# Side-chain replacements in a minibinder against (2E)-enoyl-[ACP] glycyltransferase

The target, (2E)-enoyl-[ACP] glycyltransferase from Actinomycetes: MPAPEEEHALRFGEDAELLDRVLRPYREHCKYLKSAVVTASTDPDTAPLTARCEFEIPESCYIDDTGHFNAVEFNICYNQMFYYVAAKAVLEKAAEPYAQWTMDDYWRRQLPNILITDFRSSFRRAMHGKRFYGEISFTRIHQRGSLLINDTRCRYWDDGTGDCRGEVKVVITDAPAVG

The starting minibinder, 94 residues long: GFKFFEEAKGIDSMNNAEKIAAAKEMLKELREYKPGELSEETLRKVIAYSTEKIAQVRAKLEAGDGADDDDLEYLLRIFQISRRLANRLLRHRQ

Computed backbone of the complex, before any changes:
């Protein structure tokens, strides 16, 4: 007998090889995303894709330790979450239109074609930024011609009271035609 | 068999709310099956039907004035989910 949540969602396990490949363009000390579990919904009333993520930032990549999670780190972690989830969606055929892409389509576009167009962040409660959690939800995915528009929300939290949130629109240019 | 296709009613004359309800019933029925339980013929029929409906909804979104966009995008999403699930069931039949 299947569990009710399995009938409405597909959970994909961690994929260390894919994560290594996605993060290859980053300097070693800037590889903050350590794990991600992607869930693809089959419920039209929920986000098509979500991921629960773990992060580590033992030291800042550009400034002495401030003692808290900052806006630069927010952005780097967001990009890493987005890249991984999009890549996983292609690999697992987890959501439209990513299900119709090849992995070569994804690798060609990861660096030159994935562009943030709107980014709002809110640092509601300061986080100690060494080890923490994140979540990204692709709340709407739609394509207009060769532009693939992704509306996303994200959240970061720690084991204390830390709470940081984002609303981010990402446009992938030169997206493959899909049926 | 798959009850959605056994019913004689077409959905094309329905209003958007009725189309959404019918599309949701098709998806609900599709979710009841595990890999191997539906025939390849039935799954390919779901895929083809969903693909046709996706094209029709996209055409309406492009031609319209935006008044129905929320309903049409929701309908599009339901058919996209149905097609993706049917494709997954087909890939995992054995």
């Amino acid at each position: 007998m299947p569990a009710p949540e399995e009938e409405h969602a597909l959970r994909f396990g961690e994929d260390a090889e894919l994560l290594d490949r996605v993060l290859r363009p980053y300097r070693e000390h800037c590889k903050y995303l350590k794990s991600a579990v992607v869930t693809a919904s089959t419920d039209p009333d929920t986000a098509p894709l979500t991921a629960r993520c773990e992060f580590e930032i033992p030291e800042s990549c550009y400034i002495d330790d401030t003692g808290h999670f900052n806006a630069v780190e927010f952005n780097i972690c967001y990009n890493q979450m987005f890249y991984y989830v999009a890549a996983k969606a292609v690999l697992e055929k987890a959501a439209e239109p990513y299900a119709q892409w090849t992995m070569d389509d994804y690798w060609r576009r990861q660096l030159p074609n994935i562009l943030i167009t709107d980014f709002r962040s809110s640092f509601r409660r300061a986080m100690h930024g060494k080890r923490f959690y994140g979540e990204i939800s692709f709340t709407r995915i739609h394509q207009r011609g060769s532009l693939l528009i992704n509306d996303t929300r994200c959240r970061y939290w720690d084991d204390g009271t830390g709470d940081c949130r984002g609303e981010v629109k990402v446009v992938i240019t030169d997206a493959p035609a899909v049926g | 068999g798959f009850k959605f296709f056994e019913e004689a009613k077409g959905i094309d004359s329905m209003n958007n709310a009725e189309k959404i309800a019918a599309a949701k019933e098709m998806l609900k029925e599709l979710r009841e099956y595990k890999p191997g339980e539906l025939s390849e013929e039935t799954l390919r029929k779901v895929i083809a039907y969903s693909t046709e409906k996706i094209a029709q909804v996209r055409a309406k979104l492009e031609a319209g004035d935006g008044a129905d966009d929320d309903d049409l995008e929701y309908l599009l999403r339901i058919f996209q989910i149905s097609r993706r699930l049917a494709n997954r069931l087909l890939r995992h039949r054995q």

The site includes a target loop carrying Thr42, Pro44 and Asp45, another running from Lys93 to Glu96, and nearby Leu10, Arg140 and C-terminal Gly179. The binder meets this surface mainly with helix 4, supported by helices 2 and 3. All structures and outcomes here are computed predictions, untested by experiment.

Each variant makes replacements in the binder and is compared with the parent sequence, the best design up to that point.

## Tyr74→Ala

Q: Is binding preserved, improved or reduced following Tyr74→Ala?

A: Preserved, by prediction. On helix 4, Tyr74 lies against target Pro44 and Asp45 and hydrogen-bonds to the latter. Alanine gives this up, but binder Asp69 and Asp70 gain salt bridges to target Arg144 and Arg140, which may compensate. The parent sequence keeps tyrosine.

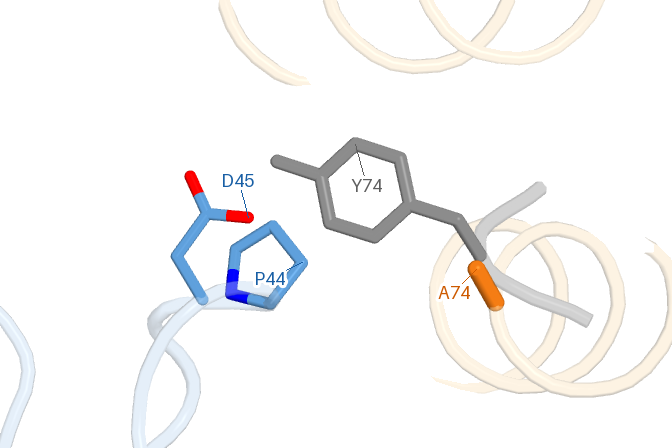
Tyr74→Ala beside target Pro44 and Asp45, with the old side chain gray, the new one orange and target residues blue. These views use one predicted model apiece and draw its polar contacts as dashes; the text follows the consensus of the predictions, so the two can differ.

## Arg83→Met

Q: Suppose we are deciding whether to order Arg83→Met. Does it bind better or worse than the parent sequence?

A: Worse; predicted binding drops. Arg83, on helix 4, forms a salt bridge with target Glu96 and a hydrogen bond to the backbone of target Gly179. Methionine only grazes Glu96. Length without charge or hydrogen-bond donors seems insufficient, and arginine stays.

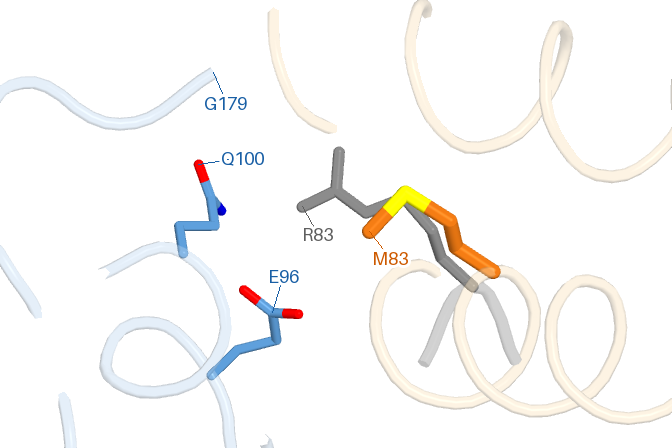
Arg83→Met with target Glu96, Gln100 and Gly179.

## Glu73→Gly

Q: Does Glu73→Gly leave binding better or worse?

A: Neither; modelled binding looks about equal. Helix 4 loses its salt bridge from Glu73 to target Arg140, while binder Asp69 gains one to target Arg144. The original pair may be worth little, as is common where water competes for the charges. Glycine is not adopted.

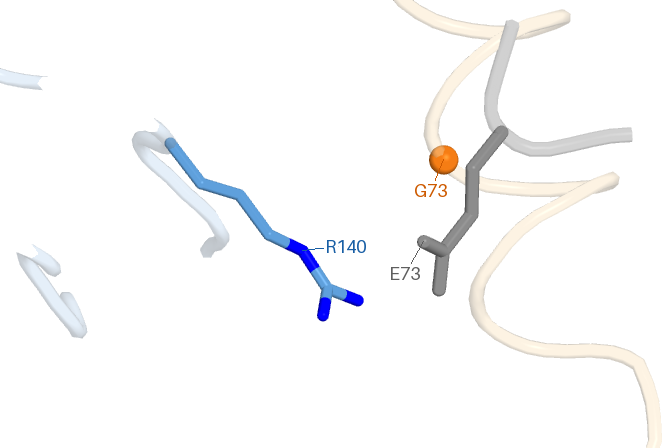
Glu73→Gly beside target Arg140.

## Tyr74→Phe + Arg84→Asp

Q: Can you check whether Tyr74→Phe + Arg84→Asp makes a better binder?

A: It makes a poorer one, by prediction, and is set aside. Phe74 holds on to target Pro44 but loses Asp45. Arg84, on helix 4, hydrogen-bonds to the target backbone at Ser41 and Ala94 and lies along Lys93 to Ala95, whereas aspartate finds no lasting partner. This variant alone cannot apportion the blame.

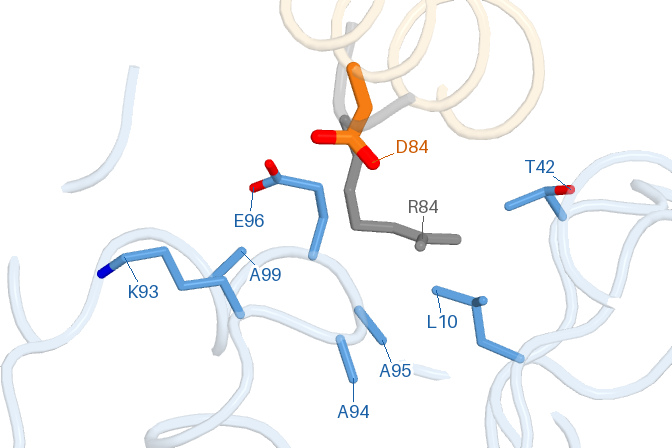
Arg84→Asp with target Leu10, Thr42, Lys93 to Glu96, and Ala99.

## Tyr74→Phe

Q: If the binder carries only Tyr74→Phe, does binding get stronger?

A: No, it is predicted to weaken, so tyrosine stays. The ring still meets target Pro44 and Asp45 but lacks the hydroxyl that bonds to Asp45. Alanine loses that bond without penalty, so the contacts do not fully explain this. Perhaps a nonpolar ring shields the carboxylate from water while offering nothing in return.

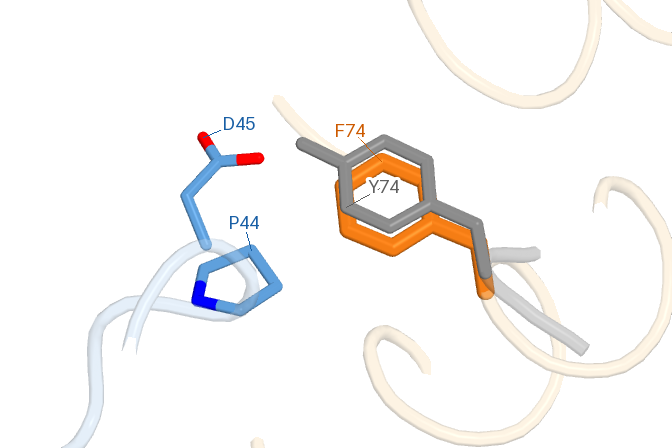
Tyr74→Phe beside target Pro44 and Asp45.

## Arg31→Leu + Arg84→His

Q: Does Arg31→Leu + Arg84→His preserve, improve or reduce binding?

A: Computed binding is preserved. On helix 2, Arg31 hydrogen-bonds to target His8 and the Thr42 backbone, which leucine merely brushes. His84 rests against target Ala94 and bonds to the Lys93 backbone. Neither arginine appears indispensable, though the effects could offset each other. The parent sequence stands.

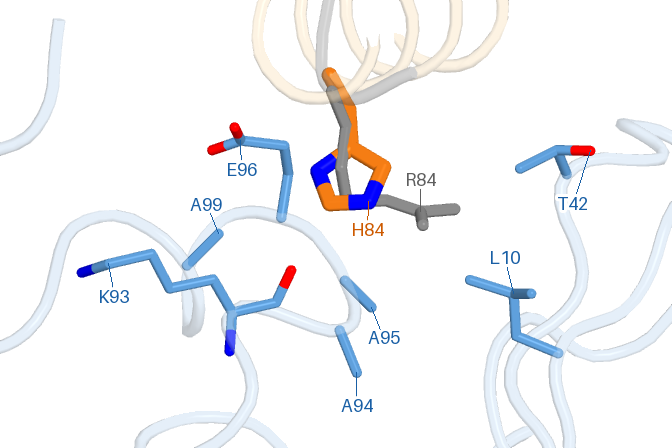
Arg84→His with target Leu10, Thr42, Lys93 to Glu96, and Ala99.

## Gln80→Glu

Q: Before ordering Gln80→Glu, should we expect better or worse binding?

A: Neither; the prediction is about the same. Either side chain reaches from helix 4 to lie against target Glu96. Their similar shape and polarity may matter more than the added negative charge. Gln80 remains.

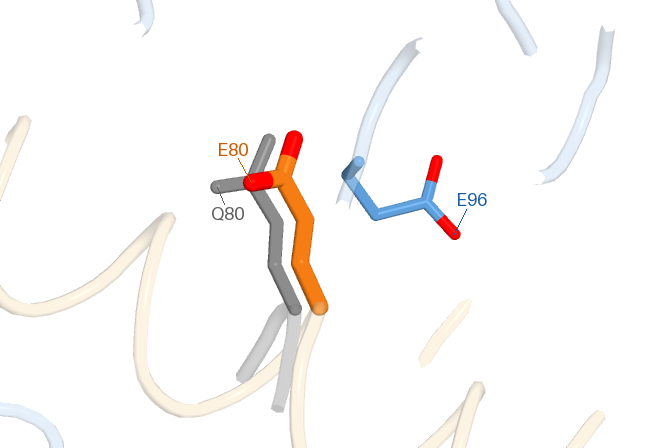
Gln80→Glu beside target Glu96.

## Lys24→Arg + Arg83→Lys

Q: Is the binder better or worse off with Lys24→Arg + Arg83→Lys?

A: Worse, by prediction, and neither is kept. Arg24, on helix 2, maintains the salt bridge to target Asp45, but Lys83 loses hold of target Glu96 and Gly179. Together with the methionine result, this suggests that position 83 needs arginine's reach and branched head, although the lysine is not tested alone.

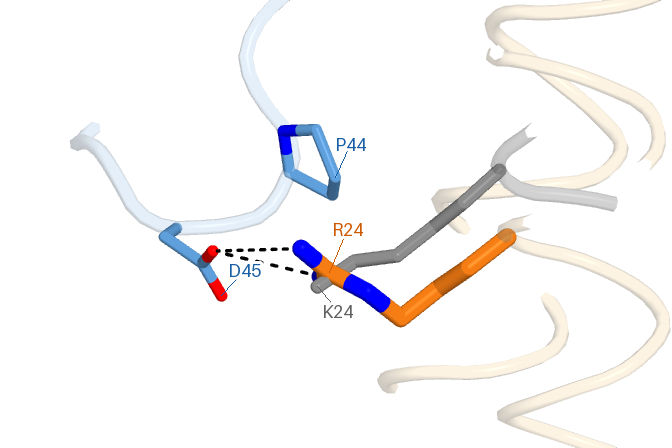
Lys24→Arg beside target Pro44 and Asp45.

## Arg88→Tyr

Q: Is the Arg88→Tyr version a better binder than the parent sequence?

A: Yes, it is the better predicted binder. Both residues contact target Leu10 from helix 4, but an aromatic ring plausibly suits that nonpolar side chain better than a charged group does. Binder Arg84 also gains a salt bridge to target Glu96. This variant becomes the parent sequence.

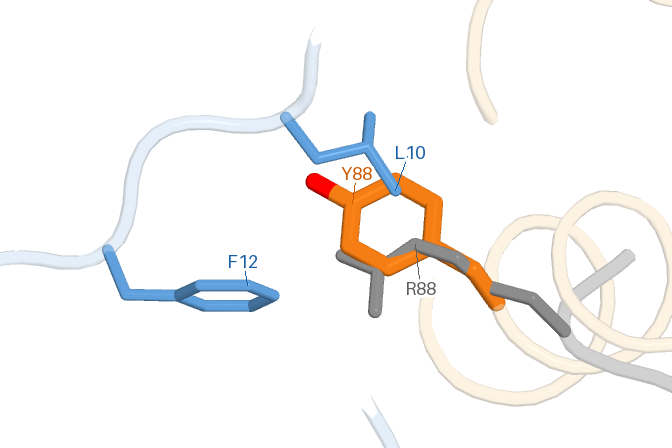
Arg88→Tyr with target Leu10 and Phe12.

## Arg91→Pro

Q: Would Arg91→Pro strengthen binding?

A: No, modelled binding weakens instead. Arg91, late in helix 4, hydrogen-bonds to the backbone of target Glu92, while proline makes no stable contact. Lacking an amide hydrogen, proline may also disturb the helix. Arginine is retained.

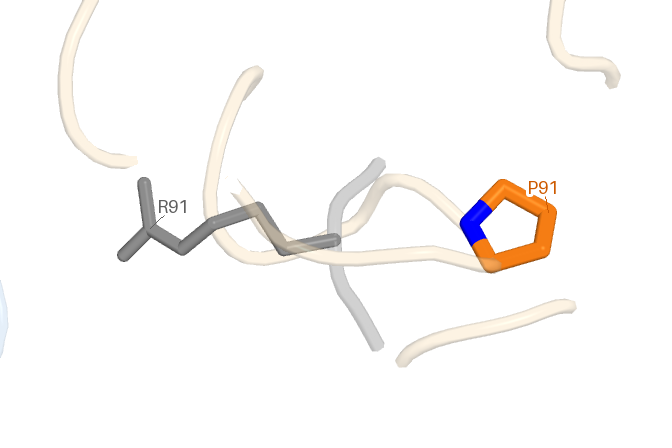
Arg91→Pro, with the old binder overlaid on the new pose and no target residue near enough to draw.

## Arg31→Asn + Arg77→Met

Q: Following Arg31→Asn + Arg77→Met, is binding preserved, improved or reduced?

A: Reduced, in the prediction. Asn31 still touches target His8 and bonds to Thr42. On helix 4, Met77 stays against target Pro44 but cannot supply arginine's hydrogen bond to its backbone. That loss is a plausible cause, but neither replacement is isolated. Both are dropped.

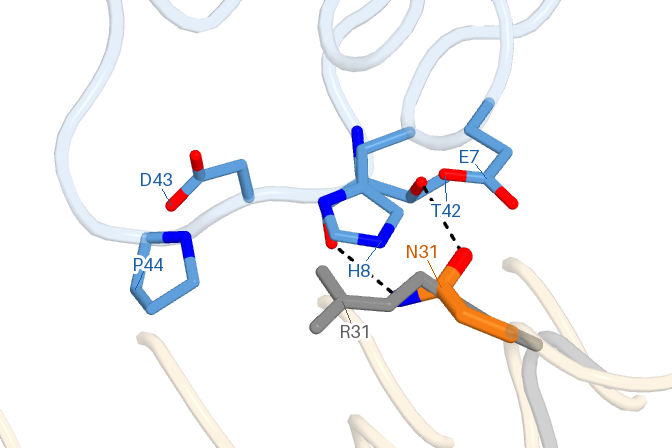
Arg31→Asn with target Glu7, His8 and Thr42 to Pro44.

## Gln80→Ile

Q: If we order Gln80→Ile, do we get better or worse binding?

A: Far worse; predicted binding falls sharply. Isoleucine still meets target Glu96, but binder Arg84 loses its packing and salt bridge there. Since glutamine and glutamate both serve, a branched nonpolar group may be a poor neighbor for this carboxylate. Gln80 stays.

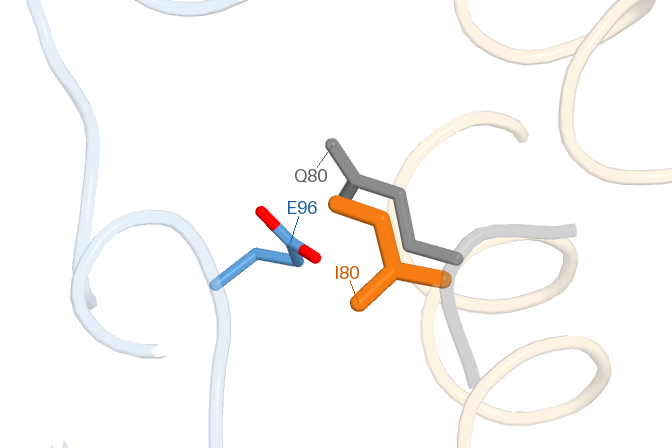
Gln80→Ile beside target Glu96.

## Gly10→Gln + Arg84→Ser

Q: Does Gly10→Gln + Arg84→Ser leave binding better or worse?

A: Better, as computed, and both enter the parent sequence. Binder position 10, in a loop, has no lasting target contact either way. Ser84 gives up arginine's bonds to target Ala94 and Glu96 and only skims that loop. Binder Tyr88 gains target Phe12, while Lys24 loses its bridge to target Asp45. Less bulk may let helix 4 settle differently, but the contacts offer no clear explanation.

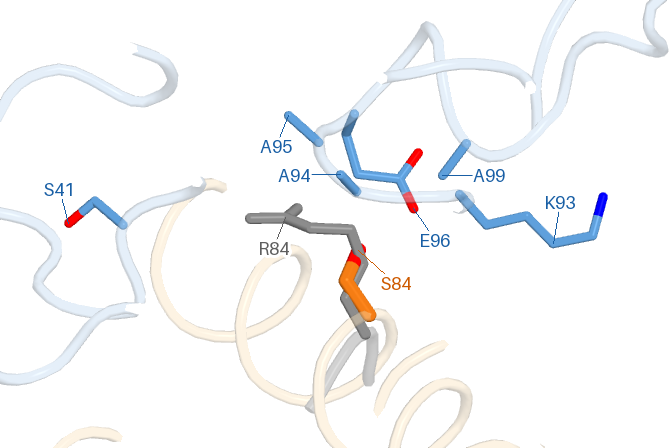
Arg84→Ser with target Ser41, Lys93 to Glu96, and Ala99.

## Lys24→Phe

Q: Would you judge Lys24→Phe a better binder than the parent sequence?

A: No, it is predicted to be far poorer and is discarded. Lys24 now has only glancing contact with target Pro44 and Asp45, and phenylalanine sits against Pro44, so lost contacts cannot explain the drop. A bulky nonpolar ring may be unwelcome beside acidic Asp45.

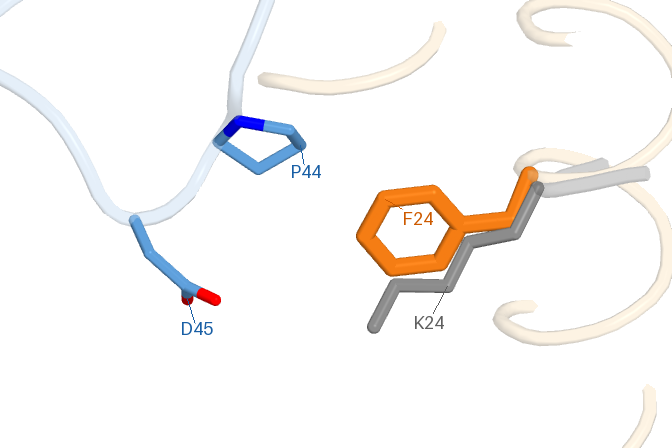
Lys24→Phe beside target Pro44 and Asp45.

## Gln10→Gly

Q: If the binder carries Gln10→Gly, does binding get stronger?

A: No, it is expected to stay about the same. Neither loop residue engages the target. Because this reversal leaves Ser84 in place, it points to Arg84→Ser as the source of the pair's gain. The parent sequence keeps Gln10.

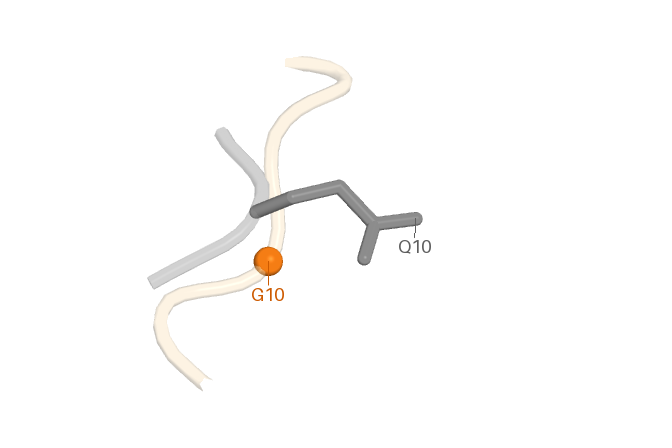
Gln10→Gly, with no target residue close enough to show.

## Ser84→Val

Q: Is binding preserved, improved or reduced by Ser84→Val?

A: Improved, by prediction, and valine is carried forward. Where serine hardly reaches, valine nestles against target Ala94, Ala95 and Glu96. Binder Lys24 also recovers its salt bridge to target Asp45. A compact nonpolar side chain probably matches these alanines better than a polar or charged one.

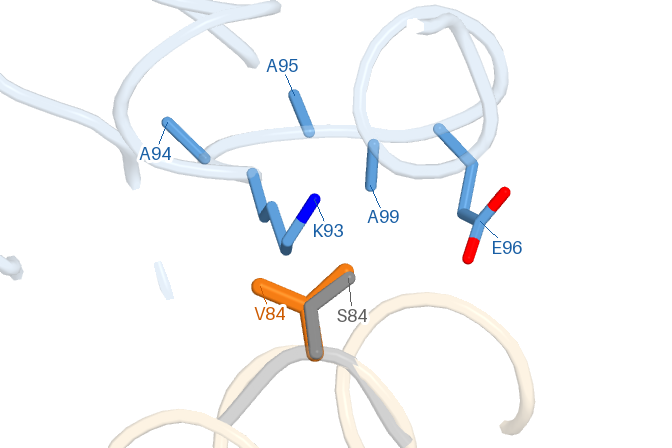
Ser84→Val with target Lys93 to Glu96 and Ala99.

## Glu73→Gln

Q: As a candidate to order, does Glu73→Gln bind better or worse?

A: Neither; computed binding is about the same. Removing the charge breaks the salt bridge to target Arg140, and, as with glycine, that bridge appears dispensable. The parent sequence is unchanged.

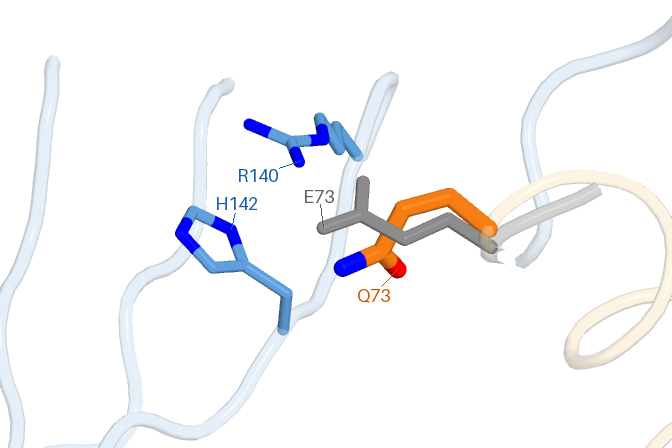
Glu73→Gln with target Arg140 and His142.

## Ile78→Leu + Arg83→Asn

Q: Is binding better or worse with Ile78→Leu + Arg83→Asn?

A: Far worse, as modelled, so neither is adopted. Leu78, on helix 4, preserves contact with target Pro44. The short Asn83 loses the bonds to target Glu96 and Gly179, and binder Arg58 and Lys24 lose theirs to target Gly179 and Asp45. This fits the other results at position 83, though leucine may contribute.

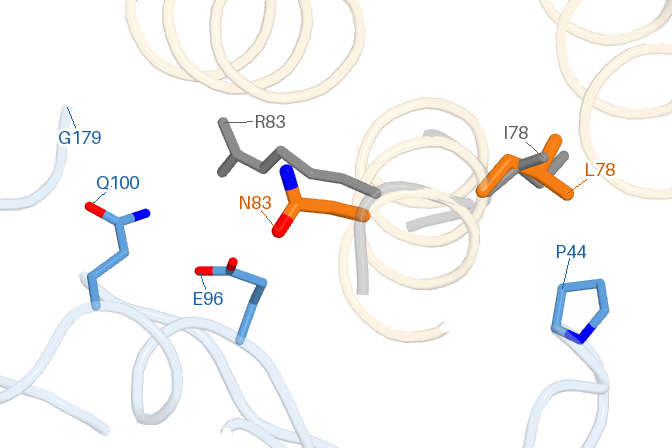
Ile78→Leu + Arg83→Asn with target Pro44, Glu96, Gln100 and Gly179.

## The resulting design and what the target wants

The best design carries Gly10→Gln + Arg84→Val + Arg88→Tyr. It is predicted to bind far better than the start, and its interface is modelled with confidence.

Its sequence: GFKFFEEAKQIDSMNNAEKIAAAKEMLKELREYKPGELSEETLRKVIAYSTEKIAQVRAKLEAGDGADDDDLEYLLRIFQISRVLANYLLRHRQ

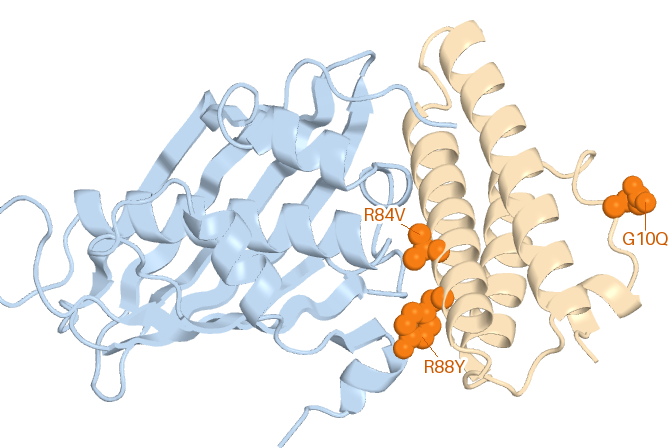
The final complex, with the target pale blue, the binder pale orange and the side chains that differ from the start as orange spheres.

The predictions favor a helix that presents a compact nonpolar residue at binder position 84 to target Ala94 and Ala95, and tyrosine at 88 to target Leu10 and Phe12. Around the target's acidic residues they favor polar partners: Arg83 spanning target Glu96 and Gly179, glutamine or glutamate at 80, and Lys24 near target Asp45.

Binder Tyr74, Arg77, Ile78 and Ile81 cover target Pro44, while Arg31, Arg58, Arg77 and Arg91 bond to the target backbone, though most of these are not tested singly. Binder positions 10 and 73 tolerate the replacements tried.

The predictions argue against giving up Arg83, and against phenylalanine at 24 or 74, isoleucine at 80 and proline at 91. Overall, they favor added nonpolar packing where the target is itself nonpolar, and disfavor bulky nonpolar groups beside target Asp45 and Glu96.